User: How can a nanobody grip a largely helical surface where aromatic rings sit among acidic and basic side chains? The target is a fungal AdoMet activation domain-containing protein.

Target: MVKSDQDVIKDFNKTVNMTADELEKWLKLEASQNSGWSKDDGSGESVGHESGRKIIAILQKNPKKDPSKYDQDDIAHMRKVAAYNKRHLAQEEKAKQDTESNSYKSLKNWGHDAQKS

Starting nanobody: QVQLVESGGGLVRPGGSLRLSCAASGSDYPFEAMGWYRQAPGKQRELVARITFLDRTKYADSVKGRFTISRDNAKNAVYLQMNSLKPEDTAVYYCNAKEFFGNGQDYWGQGTQVTVSS

Modelled complex:
Amino acid sequence: MVKSDQDVIKDFNKTVNMTADELEKWLKLEASQNSGWSKDDGSGESVGHESGRKIIAILQKNPKKDPSKYDQDDIAHMRKVAAYNKRHLAQEEKAKQDTESNSYKSLKNWGHDAQKS
Amino acid sequence: QVQLVESGGGLVRPGGSLRLSCAASGSDYPFEAMGWYRQAPGKQRELVARITFLDRTKYADSVKGRFTISRDNAKNAVYLQMNSLKPEDTAVYYCNAKEFFGNGQDYWGQGTQVTVSS
């Protein structure tokens, strides 16, 4: 069953526990560059970095997190972020706490810092 | 174990259409990208179309405007709508899926034959 926009917004704001500033600083670090990224599409940007950049924009456009202020493009991305984080966090919880793991680094690209939980 | 199961191949006349489907089983984990490659006898395998988890697409120049890739992230499934088929589209079409992280492993389907012939 497809979640309502309101439920998606709630899920997004619950799982994205990094501020726009924290995420922007993280994406500038070499550590945010996952080793498994394919470069054959010619874009030069990983899916995780694309997501993180969009999350930053969503957070900056609506700093008060007013549910009425998200447009449909933002909600579409928030839906993907919530789904990604939920499915990822359902896996090995211990590996997500290891700051050297690709799992931990990937979650941060999607706005979730497992160290804050 | 992750397994990719393709369907929808077959024989079709030039100008016809086919829809390929591929579903992943054995994983609840999202894939970073899913797509289709093809290989004709005596030729190297080539990318046909790819779609990322964020719906960014890439197509081979030879299929642009005729083929459309789409995905269903909830089902870990990818689809290729092939219109205006030409004899040069004849090949075995392989589904491919790439994980977000870890060892960067690619998964491949067994292939499905597409034959475009009068």

Advisor: It has to cover the rings while finding partners for nearby charges. All structures and binding effects here come from computation, not measurement. Numbering is sequential along each chain, without an antibody scheme. Each step mutates the nanobody and is compared with the parent sequence, the best design so far.

User: Lys58 in CDR2 rests on target Asp41 and hydrogen-bonds to its backbone. Tell me if K58N compromises binding.

Advisor: No, predicted binding is intact, and the parent sequence stays. Asn58 only grazes Asp41, and binder Arg56 loses a backbone hydrogen bond to target Glu45, so both contacts seem dispensable.

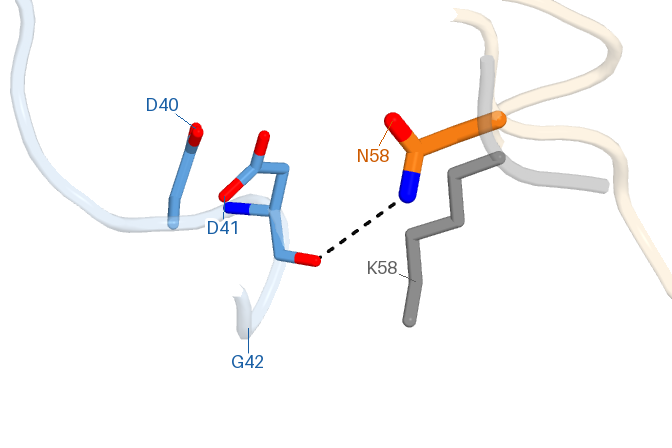
K58N beside target Asp40 and Asp41, with the old side chain gray, the new one orange and target residues blue. These views use one predicted model apiece and draw its polar contacts as dashes; a bond that most other predictions lack is treated as absent in the text.

User: Asp55 in CDR2 forms a salt bridge with target Lys80, while Gly102 in CDR3 has no steady partner. Would D55L+G102T make the binder better?

Advisor: Probably not; it looks worse. Leu55 touches Lys80 but cannot pair with its charge, and Thr102 finds no partner. The lost bridge may matter, though either mutation could be responsible.

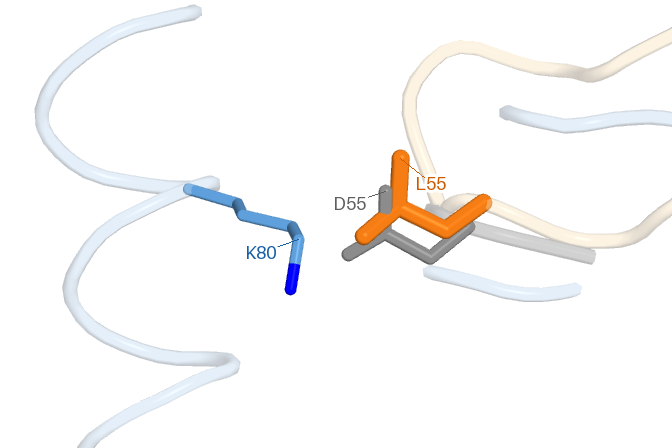
D55L beside target Lys80.

User: Back to Lys58 on target Asp41, adding CDR3's Gln105, which has no steady contact. How does K58N+Q105E look for binding?

Advisor: Unremarkable, with predicted binding unchanged. Asn58 lies against Asp41, and Glu105 stays unengaged, which may explain why its charge matters little.

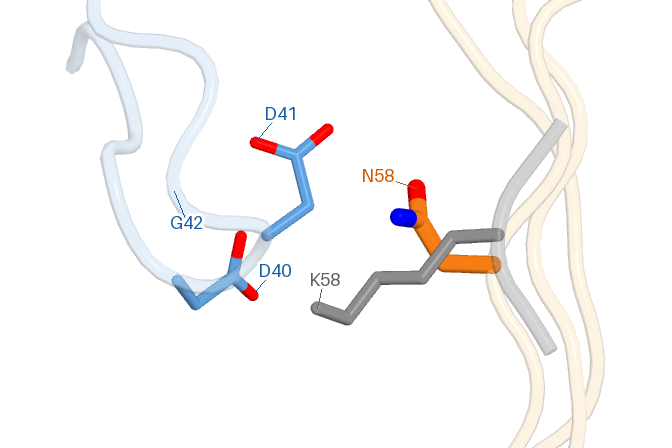
K58N near target Asp41 and Gly42.

User: Glu32 in CDR1 sits against target Trp37 and Val47. Tell me if E32K compromises binding.

Advisor: Yes, severely in the prediction. No reliable binding arrangement emerges. The site may reject a positive charge or the longer side chain.

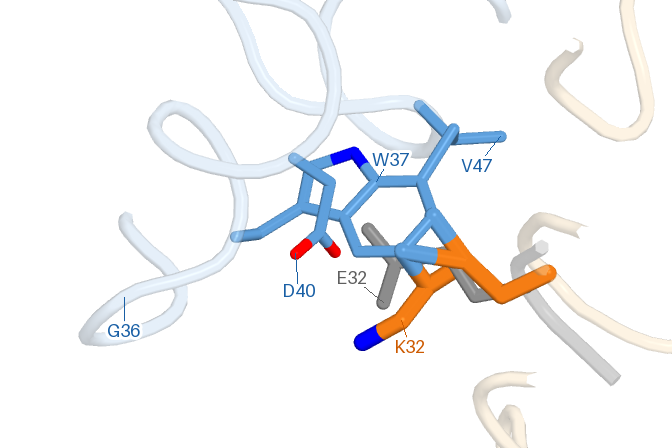
E32K with target Trp37, Asp40 and Val47.

User: Phe53 in CDR2 contacts target Lys80, Tyr84 and Trp110. Would F53R make the binder better?

Advisor: Probably not; it looks far worse, with no trustworthy complex. Arginine presumably loses the ring packing and brings positive charge close to Lys80.

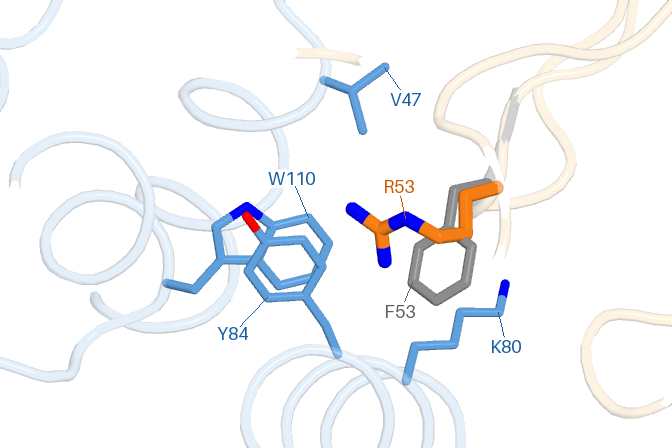
F53R laid onto the earlier design's pose, near target Lys80, Tyr84 and Trp110.

User: How does K58R look for binding, given Lys58's hydrogen bond to target Asp41?

Advisor: Predicted binding is about the same. Arg58 just brushes Asp41. With asparagine also tolerated, this position seems to contribute little.

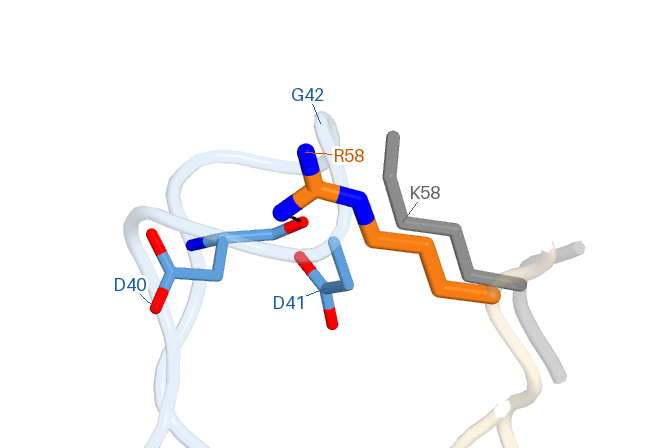
K58R beside target Asp40 and Asp41.

User: Arg56 in CDR2 touches target Ser43 and forms salt bridges with Glu45 and Glu50; Phe101 in CDR3 leans on target His88. Tell me if R56L+F101T compromises binding.

Advisor: Yes, predicted binding falls sharply, and the binder has no dependable placement. Losing the charge pairs, the ring or both could explain it.

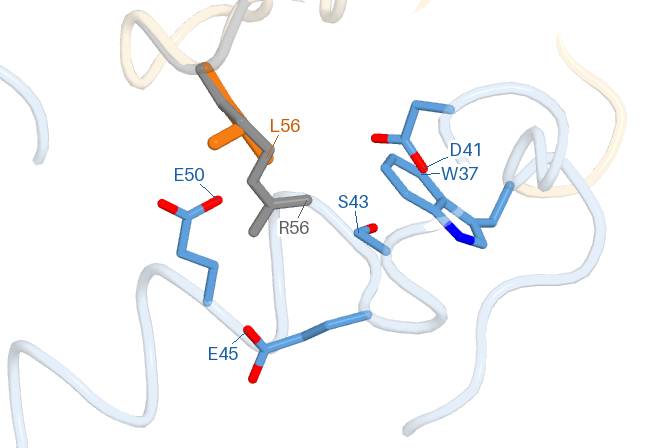
R56L laid onto the earlier design's pose, near target Ser43, Glu45 and Glu50.

User: Leu54 in CDR2 nestles among target Val47, Glu50, Ser51, His77, Lys80 and Trp110, next to Arg56's salt bridges. Would L54T+R56N make the binder better?

Advisor: Probably not; it looks much worse, again without a credible complex. Threonine may underfill the pocket, and asparagine cannot form salt bridges, but their effects are inseparable here.

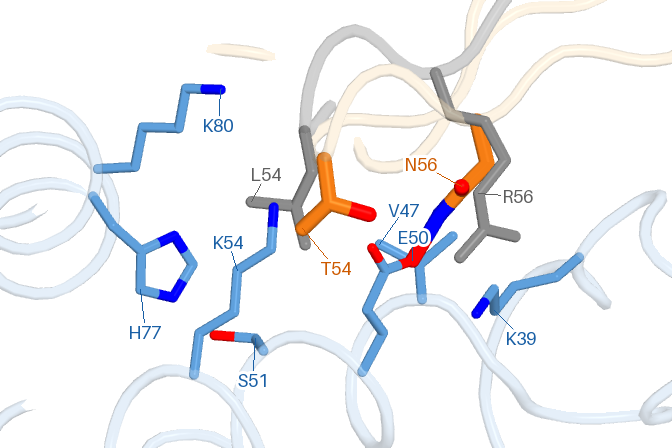
L54T and R56N with target Val47, Glu50, His77 and Lys80.

User: Glu32 touches target Trp37 and Val47, and Asp55 pairs with target Lys80. How does E32P+D55F look for binding?

Advisor: Very poor; predicted binding deteriorates until no pose is convincing. Two acidic groups disappear, and proline may distort CDR1. The original is still the parent sequence.

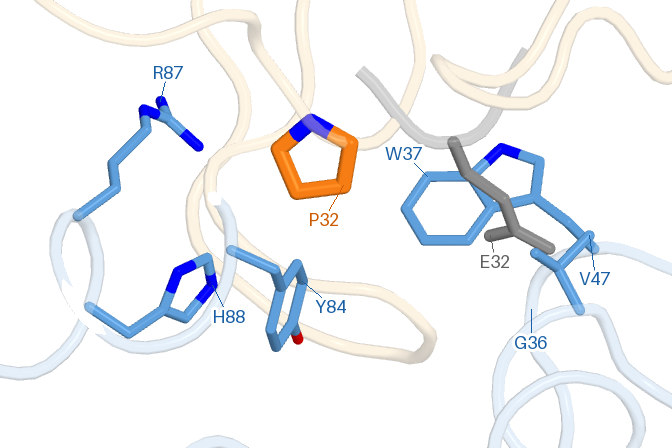
E32P near target Trp37, Val47 and Tyr84.

User: Phe53 meets target Lys80, Tyr84 and Trp110, and Phe101 meets His88. Tell me if F53Y+F101H compromises binding.

Advisor: It doesn't; it strengthens predicted binding, giving a new parent sequence. Tyr53 still contacts Lys80 and Trp110 and adds a hydrogen bond to the Lys80 backbone. His101 lightly touches target Trp37, His88 and Glu92. Rings that can also hydrogen-bond may suit this mixed surface, though neither mutation earns the credit alone.

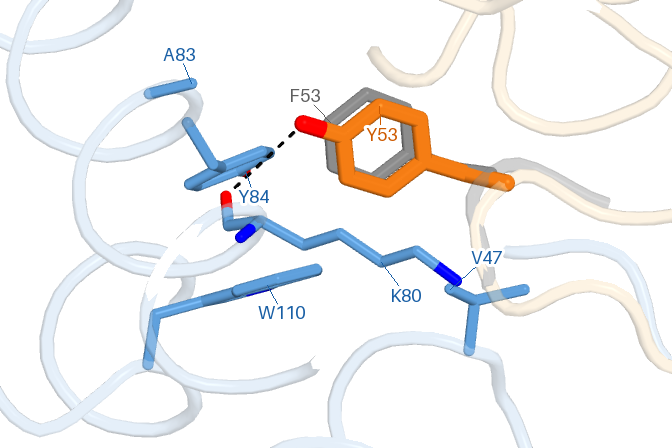
F53Y among target Lys80, Tyr84 and Trp110.

User: Pro30 in CDR1 lies against target Arg87. Would P30L make the binder better?

Advisor: Probably, yes, and it carries forward. Leu30 keeps the Arg87 contact, binder Tyr29 loses its own, and binder Arg50 reaches target Trp37. Leucine may fit arginine's hydrocarbon stem better or relax the loop; the contacts don't settle it.

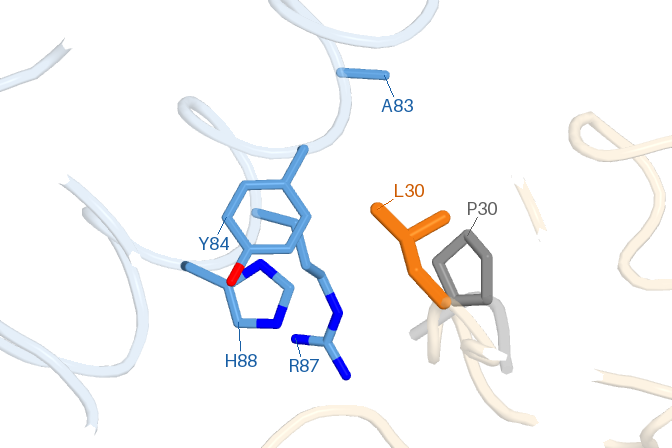
P30L beside target Tyr84 and Arg87.

User: Asp28 in CDR1 now has a salt bridge and a backbone hydrogen bond with target Arg87, which Leu30 also touches. How does D28L+L30P look for binding?

Advisor: Poor; predicted binding deteriorates. Leu28 only skims target Arg87 and Gln91, while Pro30 still meets Arg87. Undoing the previous gain could explain this, and the lost salt bridge may contribute.

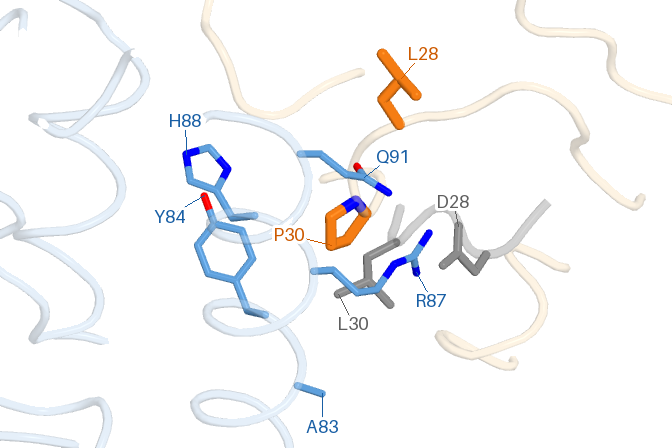
D28L and L30P near target Arg87 and Gln91.

User: Ala33 in CDR1 touches target Trp37, and Phe100 in CDR3 contacts target Val47, Tyr84, His88 and Trp110. Tell me if A33L+F100E compromises binding.

Advisor: It doesn't; predicted binding strengthens, and both mutations join the parent sequence. Leu33 rests on Trp37. Glu100 touches target Trp37 and Ser46 and hydrogen-bonds to the backbone of Val47 and Gly48, plausibly satisfying exposed amide groups. Binder Glu32 also gains a hydrogen bond to Tyr84. The benefit belongs to the pair.

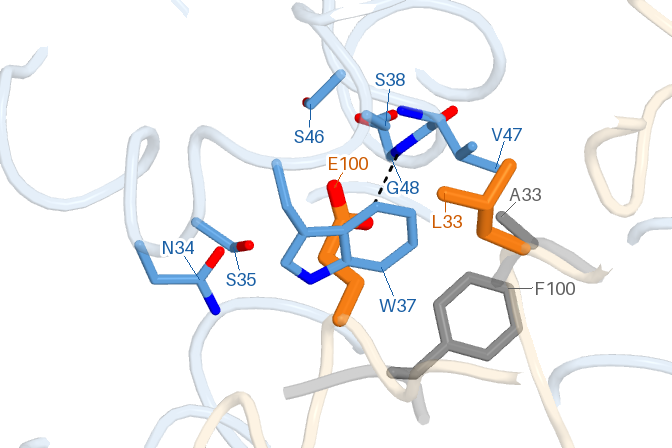
A33L and F100E near target Trp37, Ser46, Val47 and Gly48, with the old binder laid onto the new pose.

User: His101 now sits on target His88 and shares a backbone-to-backbone hydrogen bond with target Ser103. Would H101Y make the binder better?

Advisor: Probably not; it looks worse. Tyr101 touches target His88, Asn102 and Ser106, but the Ser103 bond is gone. The larger ring may push the loop out of register.

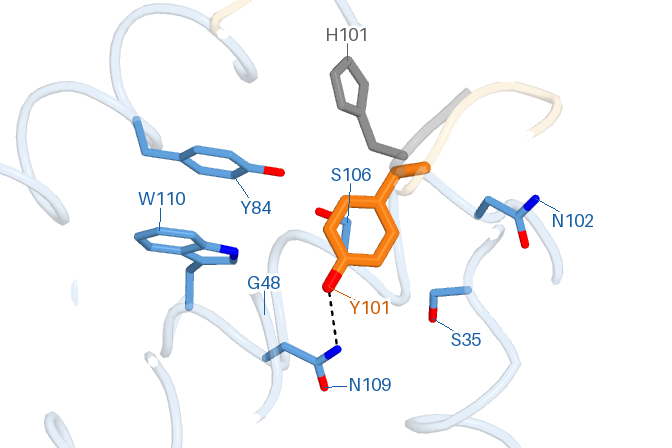
H101Y near target Tyr84, Asn102 and Ser106.

User: Arg50 in CDR2 contacts target Asp40, and His101 holds target His88 and Ser103. How does R50L+H101Y look for binding?

Advisor: Poor; predicted binding weakens. Leu50 has no steady partner, and Tyr101 shifts to target Asn102 and Ser106. Since H101Y is unfavorable alone, the cost of R50L is unclear.

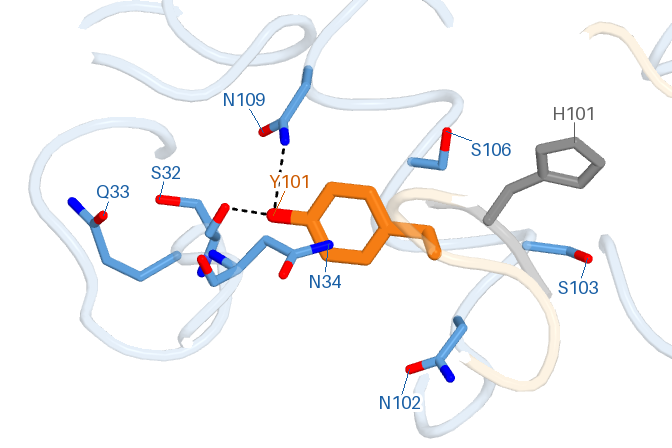
H101Y with target Asn102, Ser103 and Ser106.

User: Lys58 still touches target Asp41, and His101 has those same partners. Tell me if K58N+H101Y compromises binding.

Advisor: Yes, modelled binding is compromised. Asn58 leaves Asp41, and Tyr101 holds only target Ser106. Given the earlier tolerance of K58N, tyrosine is the likelier cause.

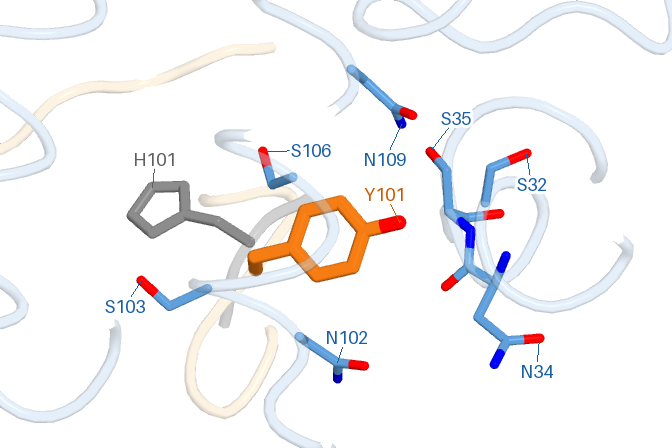
H101Y near target Asn34, Ser103 and Ser106.

User: Asp28 now only grazes target Arg87, while His101 remains on target His88 and Ser103. Would D28Q+H101Y make the binder better?

Advisor: Probably not; it looks worse. Gln28 makes a backbone hydrogen bond with target Gln91, and Tyr101 hydrogen-bonds to His88. These apparently fail to offset losing the Ser103 backbone bond and binder Glu100's bond to target Val47.

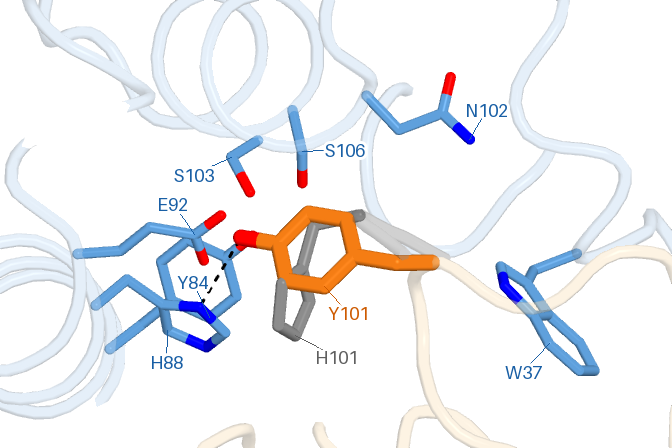
H101Y among target His88, Asn102, Ser103 and Ser106.

User: Leu30 rests on target Arg87, and Thr52 in CDR2 on target Val47. How does L30Y+T52V look for binding?

Advisor: Very poor; predicted binding drops steeply. Tyr30 spreads over target Ala83, Tyr84 and Arg87, and Val52 keeps Val47. However, binder Glu100 loses its Val47 hydrogen bond and His101 leaves target His88. The bulky ring may displace the binder, or threonine's hydroxyl may be missed.

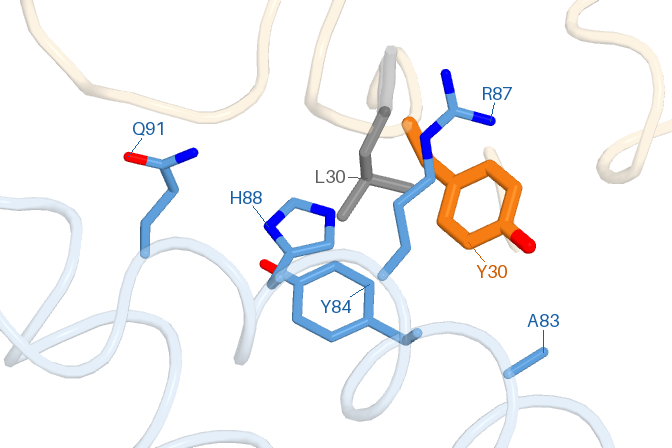
L30Y beside target Ala83, Tyr84 and Arg87.

User: Leu54 fills the pocket by target Val47 and Trp110, and Glu100 bonds to the backbone of target Val47 and Gly48. Tell me if L54V+E100D compromises binding.

Advisor: Yes, greatly, according to the prediction. Val54 retains only Val47, and Asp100 hydrogen-bonds to target Tyr84 instead. Both side chains are a carbon shorter, so lost reach is a plausible cause at either position.

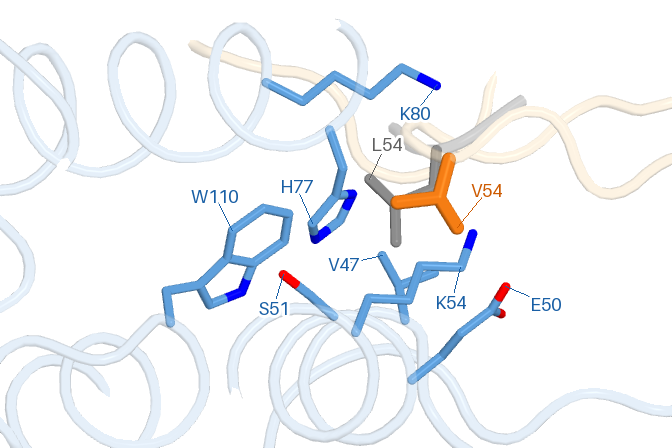
L54V with target Val47, His77, Lys80 and Trp110.

User: Which design comes out best, and what does this target want?

Advisor: The best carries P30L+A33L+F53Y+F100E+F101H. Its predicted binding is far better than the starting nanobody's, with a confidently modelled interface.

Final nanobody: QVQLVESGGGLVRPGGSLRLSCAASGSDYLFELMGWYRQAPGKQRELVARITYLDRTKYADSVKGRFTISRDNAKNAVYLQMNSLKPEDTAVYYCNAKEEHGNGQDYWGQGTQVTVSS

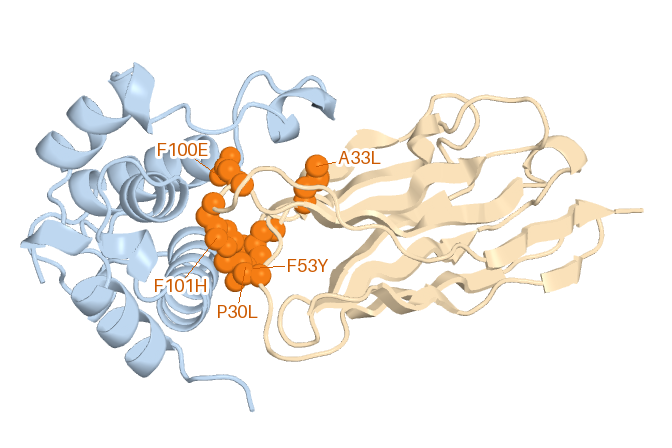
The final complex, with the target pale blue, the binder pale orange and side chains that differ from the start as orange spheres.

The predictions favor a CDR2 with an aromatic ring at 53, against target Lys80, Tyr84 and Trp110, and leucine at 54 filling the neighboring pocket. Binder Asp55 and Arg56 supply opposite charges for target Lys80 and Glu50. In CDR1, they favor Leu30 on target Arg87, Glu32 bonded to target Tyr84, and Leu33 on target Trp37. In CDR3, they favor Glu100 reaching the target backbone at Val47 and Gly48, and His101 by target His88 and Ser103. Binder position 58 is tolerant.

Single mutations argue against lysine at 32, arginine at 53 and tyrosine at 101. Paired mutations suggest, less firmly, avoiding shorter side chains at 54 and 100, neutral ones at 55 and 56, and a bulky ring at 30.